# Reshaping a nanobody against 2-isopropylmalate synthase

Our target is 2-isopropylmalate synthase from Enterobacteriaceae, an enzyme of leucine biosynthesis. The chain we are looking at may be just one of its domains.

Here is the target: MARIKTAPRQLLDYRTESQADGSLQLWARIQTQDGVITLQGKGNGLLSAAADAIKSRFALTLSIEDYHEHTLGRHSESRSAAYIRCIFRQGASHWGTGIDNDVSRASLQALLNALPVG

And here is our starting binder, a nanobody of 124 residues: QVQLVESGGGLVQAGGSLRLSCAASGRTSSILAMGWFRQAPGKEREFVAAINLLIDRTYYADSVKGRFTISRDNAKNTVYLQMNSLKPEDTAVYYCAAGLGASSLRVVESYDYWGQGTQVTVSS

Modelled complex:
């Protein structure tokens, strides 16, 4: 089988909806090499809902083990960097980094970038 | 601009339970973490419990593990602290805190907004 190319998965947009049970529903559109896909998932937080969506869409075993973020640059150029470490099947771990003006978007992008090369 | 209002404090006998609530208002979509701290007279504010709202991960001080539970309700923008098996040494003013970041949740410096506090008194 041909080797899977390293292609960016880029977050286009997302929305969430709070559920009556206190959980959060997520819809996200992702630009991939093969076109735009939609993820949807549910969880108590934004990234746990995104992880649920990723597990379902890509049939992955995944848990988020580390999360860090900090502000980059000067106040007028306020940007956030997010760093996420995920653990996959057989204990493999990968870090992903995301940068965006909005920390939630940076975090979602970091999660996408932590996924195995696809 | 986030405002935090604690409620649920009071006087309770040792062994009893209380549930604290912290309702957040304002720009609550910017909040990535929430925590509970407590301060007894003459002591520094100490960490009790926290939750990373993005990954839904909870953290507890060793002194409260197994007795206290932090939880959240996204629809109400509220976090709770369920306190069971209360001891006199749990007596303190309990403060809710909210952070615009979600790193290093055990330290006061990581939180950007604070409530006025609610008194919890546990009698023998």
């Amino acid at each position: 089988m041909a080797r899977i190319k390293t292609a960016p998965r880029q977050l286009l947009d997302y929305r969430t909806e709070s559920q009556a049970d206190g959980s959060l529903q997520l819809w996200a559109r992702i630009q991939t090499q093969d076109g735009v896909i939609t993820l949807q998932g549910k969880g108590n937080g934004l990234l746990s809902a995104a992880a649920d969506a990723i597990k379902s869409r890509f049939a992955l075993t995944l848990s988020i083990e580390d999360y860090h973020e900090h502000t980059l640059g000067r106040h007028s150029e306020s940007r956030s960097a997010a760093y996420i470490r995920c653990i996959f099947r057989q204990g493999a771990s990968h870090w992903g980094t995301g940068i965006d003006n909005d920390v939630s978007r940076a975090s979602l992008q970091a999660l996408l970038n932590a996924l195995p090369v696809g | 601009q986030v405002q935090l209002v604690e409620s649920g404090g009071g006087l309770v006998q040792a062994g009893g339970s209380l549930r604290l609530s912290c309702a957040a208002s304002g720009r609550t979509s910017s909040i990535l973490a929430m925590g509970w701290f407590r301060q007894a007279p003459g002591k520094e504010r100490e960490f009790v419990a926290a939750i990373n709202l993005l990954i839904d991960r909870t953290y507890y001080a060793d002194s409260v593990k197994g007795r206290f539970t932090i939880s959240r309700d996204n629809a109400k923008n509220t976090v709770y602290l369920q306190m069971n098996s209360l001891k006199p040494e749990d007596t303190a003013v309990y403060y809710c805190a909210a952070g615009l970041g979600a790193s290093s949740l055990r330290v006061v410096e990581s939180y950007d907004y604070w409530g006025q506090g609610t008194q919890v008194t546990v009698s023998s």

We number each chain sequentially, so these are not standard antibody positions. Every structure and binding outcome here is a computational estimate, and none has been measured.

The site on the target combines helices, strands and a loop. The loop at N44 and G45 leads into a helix bearing L46, L47 and S48, and another helix supplies V103. The strands contribute G22, L24 and the stretch from I64 to H70.

The nanobody starts with its CDR2 against this site. Its L54 forms backbone-to-backbone hydrogen bonds with target L46, L47 and S48, and rests against L46, L47 and Y67. Next come I55 on target L47 and I64, D56 hydrogen bonding to N44, and R57 to the backbone of E65. In CDR1, L32 meets target V103, while in CDR3, A102 lies on target Y67 and offers its backbone to E69. The framework joins in too, with R72 and N74 reaching the target backbone at N44, and N74 also at G22.

Each mutant is built on the running best and compared with it.

## L32I + L54I

Our first mutant, L32I + L54I, is expected to weaken the complex severely. Binder L32 normally touches target V103, and L54 nestles among L46, L47 and Y67. With the isoleucines, no reliable binding mode emerges. Isoleucine is as hydrophobic as leucine but branches closer to the backbone, so shape may matter here, although we cannot say at which position.

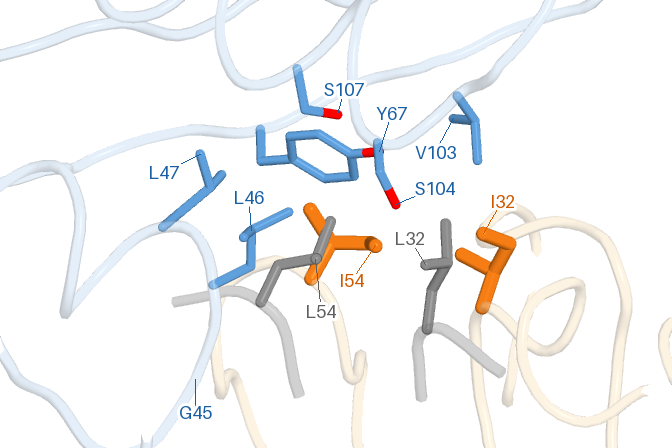
Binder substitutions L54I and L32I with target L46, L47, Y67 and V103; in the close-ups, old side chains are gray, new ones orange and target residues blue. Throughout, dashed lines are the polar contacts of just the one model drawn; the text follows the consensus of the predictions, so the two can differ.

## L54R + R57Y

Introduced into the running best, L54R + R57Y produces a large predicted loss in binding. The mutant has no convincing placement on the target. Arginine would bring a charge into the nonpolar surroundings of binder L54, and tyrosine may be unable to reproduce the hydrogen bond from R57 to the backbone of target E65. Either could be responsible.

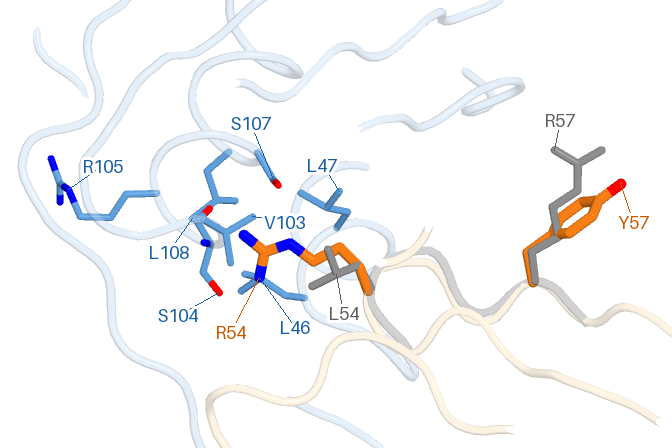
L54R and R57Y, laid onto the earlier design's pose, with target residues including L46, L47 and V103.

## L53F + D56S

The L53F + D56S form of the binder is modelled to grip the target far less tightly. Binder L53 only grazes target N44, G45 and L46, whereas D56 both hydrogen bonds to N44 and lies against it. Serine may be too short for that job, or phenylalanine may crowd the loop. The new pose is too uncertain to tell us.

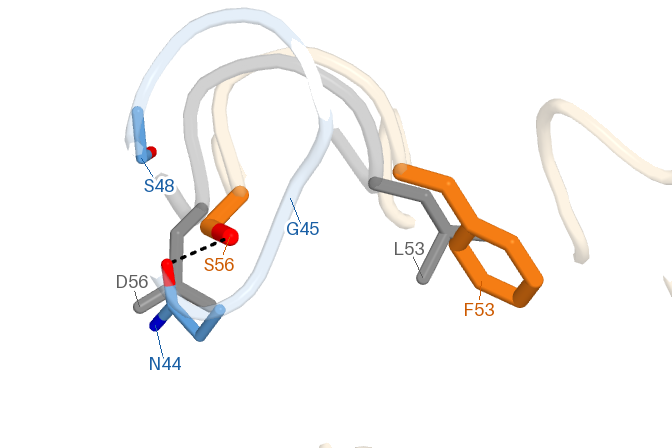
D56S and L53F with target N44, G45 and S48.

## L32Y + A102G + S103I + V107A

As a result of L32Y + A102G + S103I + V107A, computed affinity falls sharply. We no longer get a trustworthy complex. Tyrosine adds bulk where binder L32 meets target V103, glycine removes the methyl group that A102 sets against target Y67, and isoleucine puts a nonpolar group near target H68 and E69. Binder V107 has no regular contact to lose. The blame cannot be divided among them.

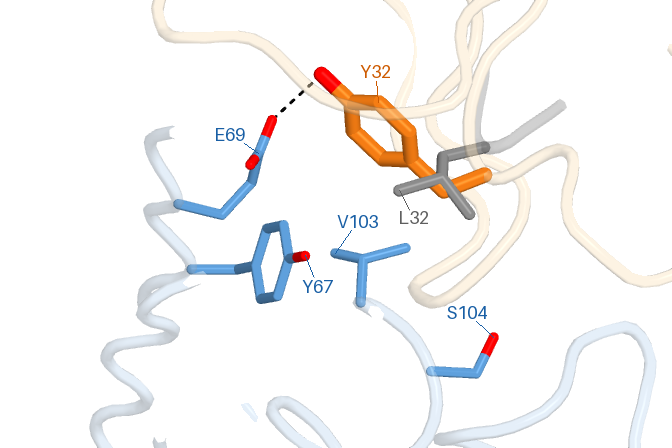
L32Y with target Y67, E69, V103 and S104.

## S103G

S103G on its own probably impairs binding, and by a wide margin, according to the prediction. Binder S103 merely brushes target H68 and E69, yet with glycine the model cannot settle on a pose. So light a contact hardly explains the result. Perhaps glycine, with its extra backbone freedom, loosens CDR3. We are still on the starting design.

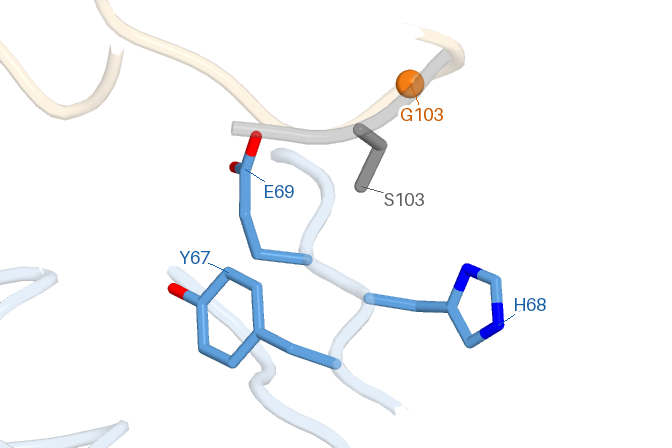
S103G, laid onto the earlier design's pose, with target Y67, H68 and E69.

## I31L + G101R + S103T + V107R

With I31L + G101R + S103T + V107R in place, the binder is predicted to outbind the running best. Look at target E69. Binder G101 scarcely reaches it, but R101 forms a salt bridge with its carboxylate. And where binder S103 made only a glancing contact, T103 hydrogen bonds to both the side chain and the backbone of E69.

Positions 31 and 107 make no lasting contact before or after. A positive charge and a hydroxyl beside a glutamate are therefore an appealing explanation, though no substitution is isolated. All four carry forward into the new running best.

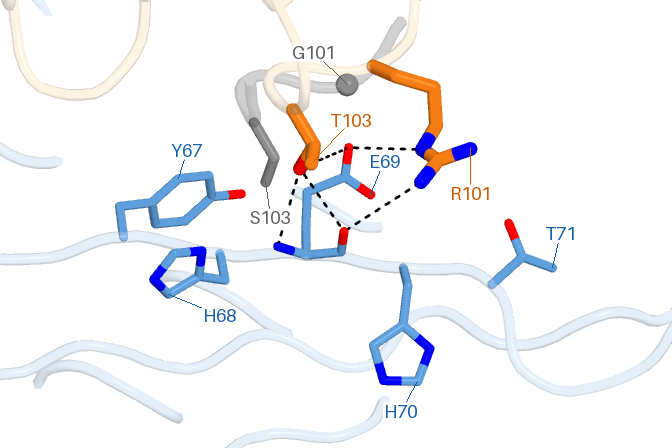
S103T and G101R with the target strand from Y67 to T71, including E69.

## I55H + R101N

We expect I55H + R101N to weaken the complex greatly. In the running best, binder I55 fits against target L47, I64 and Y67. Histidine offers that hydrophobic patch a polar ring, while neutral asparagine cannot keep the salt bridge from R101 to target E69. Both are plausible reasons why no dependable pose remains.

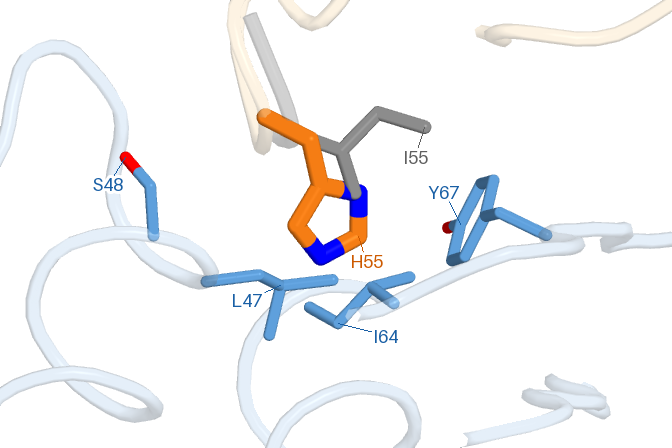
I55H, laid onto the earlier design's pose, with target L47, S48, I64 and Y67.

## L54F + R101Y + A102I + T103I

Bringing L54F + R101Y + A102I + T103I into the running best produces a steep loss in computed binding. The docking becomes uncertain. Binder R101 and T103 give up the charge and hydroxyl that engage target E69. Meanwhile, larger side chains arrive at A102, whose backbone also bonds to E69, and at L54, beside target L46 and L47. Lost polar contacts and crowding could both contribute.

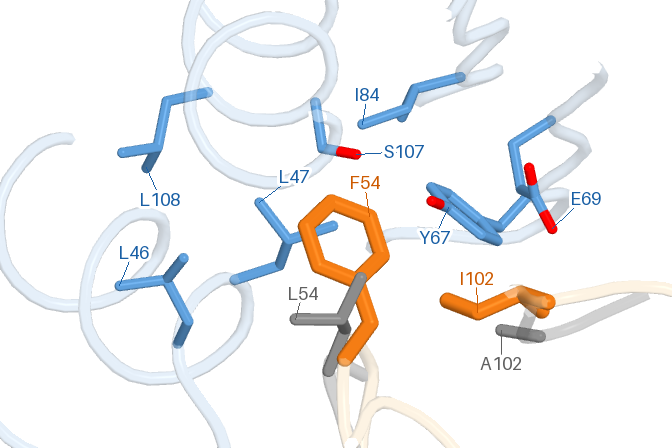
L54F and A102I, laid onto the earlier design's pose, with target L46, L47, Y67 and E69.

## V108P

The V108P form is predicted to grip the target about as tightly as the running best. Neither valine nor proline at this CDR3 position holds a contact with the target, and the loop apparently accommodates proline's restricted backbone. With no clear gain, we keep V108.

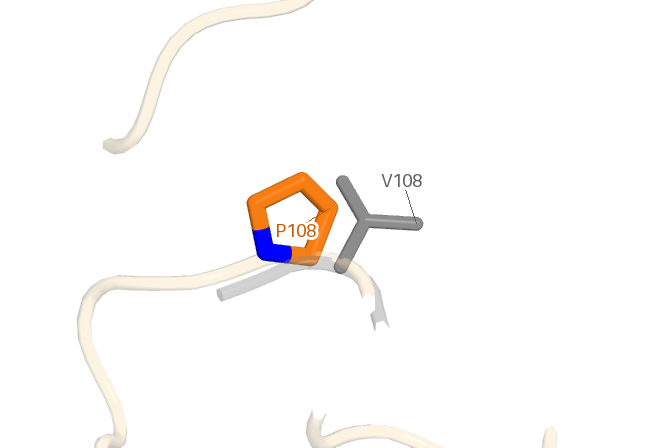
V108P, with no target residue close enough to be drawn.

## M34A

As a result of M34A, predicted affinity increases. This CDR1 position makes no sustained contact with the target as either methionine or alanine, so the contacts give us no explanation. The smaller side chain might let the nanobody's loops settle differently, but that is conjecture. M34A joins the running best.

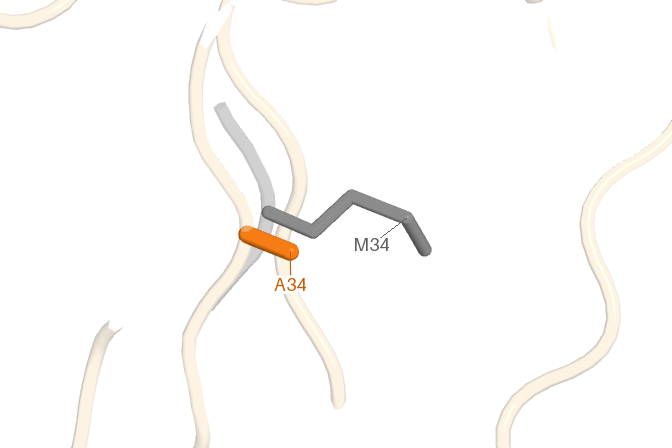
M34A, with no target residue near enough to appear.

## L53M + S104G

L53M + S104G probably impairs binding badly, the model tells us. This time we do have a pose to inspect. Binder M53 skims target G45 and L46 much as leucine does, now brushing N44 too, and binder position 104 stays out of contact.

The other shifts are further away. Binder T103 gains packing against target E69, but L32 loses its own packing there, and R72 no longer rests on target N44. This suggests that the loops or the whole binder shift, though these modest changes do not fully explain so large a drop.

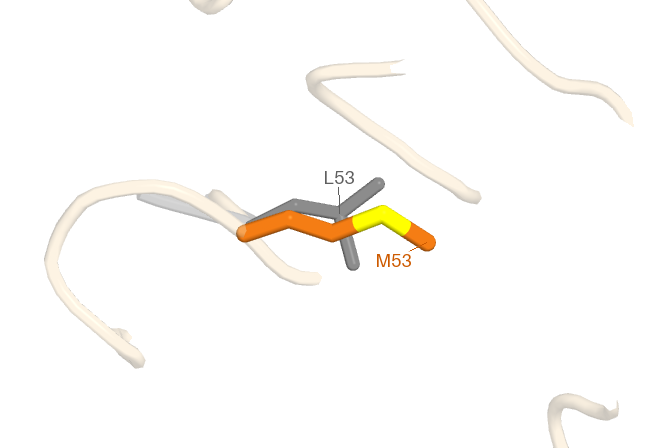
L53M, with no target residue within drawing distance.

## N52L + T58A

With N52L + T58A in place, the binder appears in the prediction to outbind the running best. Binder N52 gives up a faint touch on target Y67, and neither L52 nor either residue at position 58 keeps a contact. Again, the interface offers no direct explanation. These positions flank the contacting stretch of CDR2 and may influence how it is presented. We carry both forward.

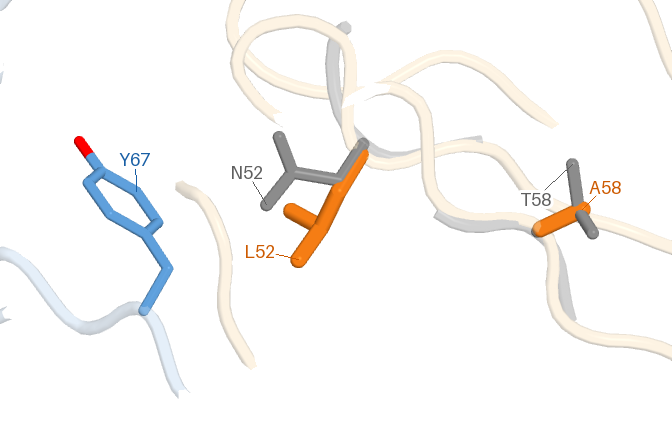
N52L and T58A with target Y67.

## L53A + A58P + T103S + V108P

L53A + A58P + T103S + V108P is expected to leave the complex much weaker. No credible pose survives, although little direct contact is at stake. Binder L53 just skims target G45 and L46, and the other three have no steady partner, including T103, whose hydrogen bonds to E69 are no longer consistent in the running best. Since V108P alone was tolerated earlier, we might suspect the other substitutions of disturbing loop shape.

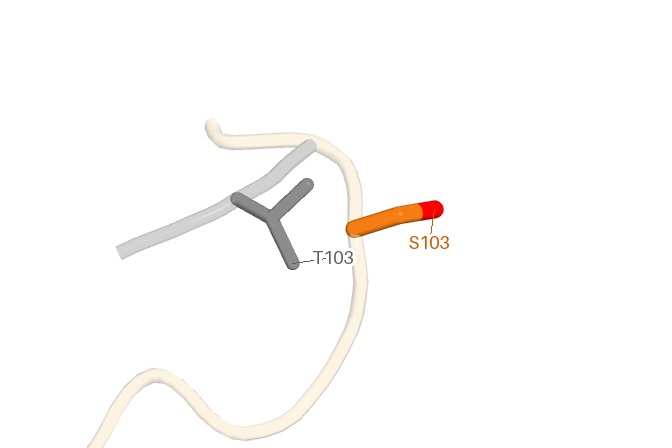
T103S, laid onto the earlier design's pose, with no target residue close enough to show.

## L32M + R57D + R101S + A102R

Added to the running best, L32M + R57D + R101S + A102R produces a major predicted loss in binding. Binder R57 now hydrogen bonds to the backbone of target I64 and E65. Aspartate cannot donate those bonds, and it brings a negative charge toward E65 and D66. Serine gives up R101's salt bridge and backbone hydrogen bond with target E69.

Arginine at 102 keeps a positive charge nearby, but in a spot where little alanine sits against target Y67. Methionine also reshapes binder L32's contact with E69 and V103. Without a reliable pose, we cannot separate these effects.

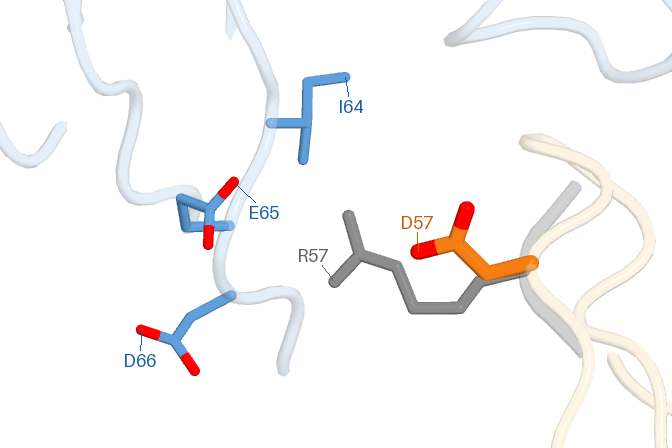
R57D, laid onto the earlier design's pose, with target I64, E65 and D66.

## L53F + R101G + T103S + V108P

The L53F + R101G + T103S + V108P form is computed to hold the target far more weakly. Its placement is again unresolved. Returning binder R101 to glycine removes the salt bridge to target E69, the clearest chemical cost, since T103 and V108 have no stable contacts. But phenylalanine also adds bulk near target G45 and L46, and every mutant altering binder L53 has fared poorly.

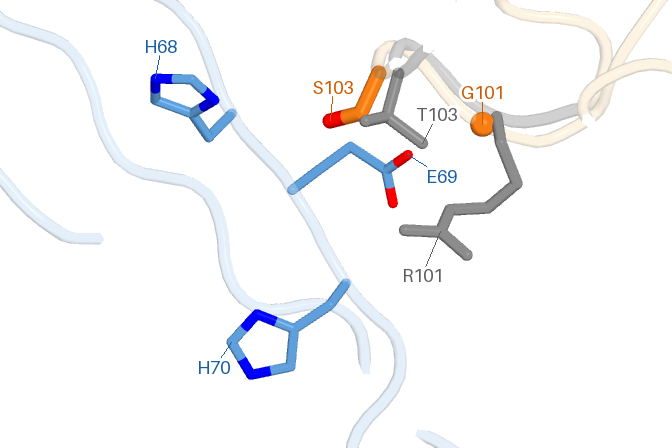
R101G and T103S with target H68, E69 and H70.

## I55S

As a result of I55S, modelled affinity decreases dramatically. Binder I55 covers target L47, I64 and Y67, and with serine we lose any well-defined complex. Here the substitution stands alone, so we can assign the effect to it. A small polar side chain presumably leaves that hydrophobic patch unfilled, a reading that also fits the poor showing of the mutant containing I55H.

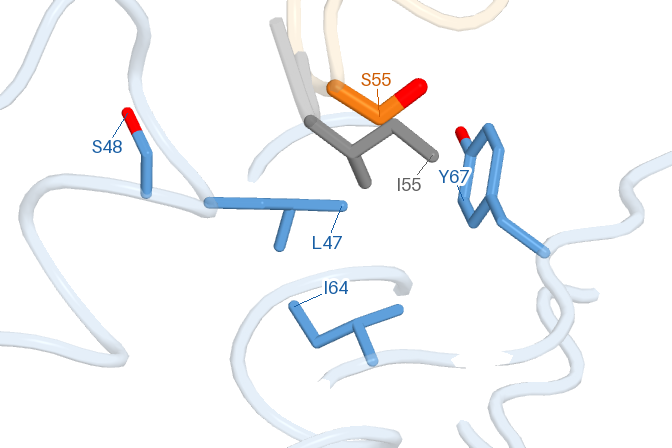
I55S, laid onto the earlier design's pose, with target L47, S48, I64 and Y67.

## What this target wants from a binder

The best design overall carries I31L + M34A + N52L + T58A + G101R + S103T + V107R. Its interface is modelled with confidence, and its predicted binding is far better than at the start.

Here is its sequence: QVQLVESGGGLVQAGGSLRLSCAASGRTSSLLAAGWFRQAPGKEREFVAAILLLIDRAYYADSVKGRFTISRDNAKNTVYLQMNSLKPEDTAVYYCAAGLRATSLRRVESYDYWGQGTQVTVSS

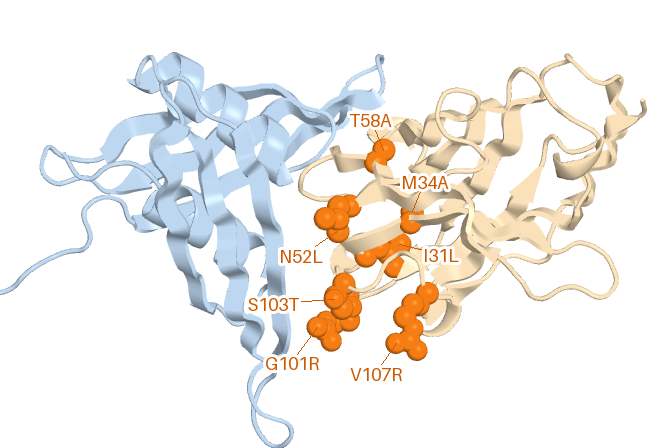
The whole final complex, with the target pale blue, the binder pale orange and side chains that differ from the start as orange spheres.

The predictions favor a hydrophobic core in CDR2. Binder I55 covers target L47, I64 and Y67, while leucine at 54 packs alongside and bonds through its backbone to L46, L47 and S48. Around that core they favor polar partners: binder D56 for target N44, R57 for the backbone of I64 and E65, and the long, positive R101 for E69. Small A102 fits against target Y67, and L32 against E69 and V103. Framework R72, D73 and N74, which we never vary, complete the contact around target G22, L24 and N44.

The predictions disfavor serine at binder position 55 and glycine at 103. They also warn against replacing L32, L53, L54, D56, R57, R101 or A102, though that evidence comes entirely from combined substitutions. Finally, they favor A34 and the pair L52 and A58, none of which steadily touches the target, so the residues supporting the loops deserve our attention too.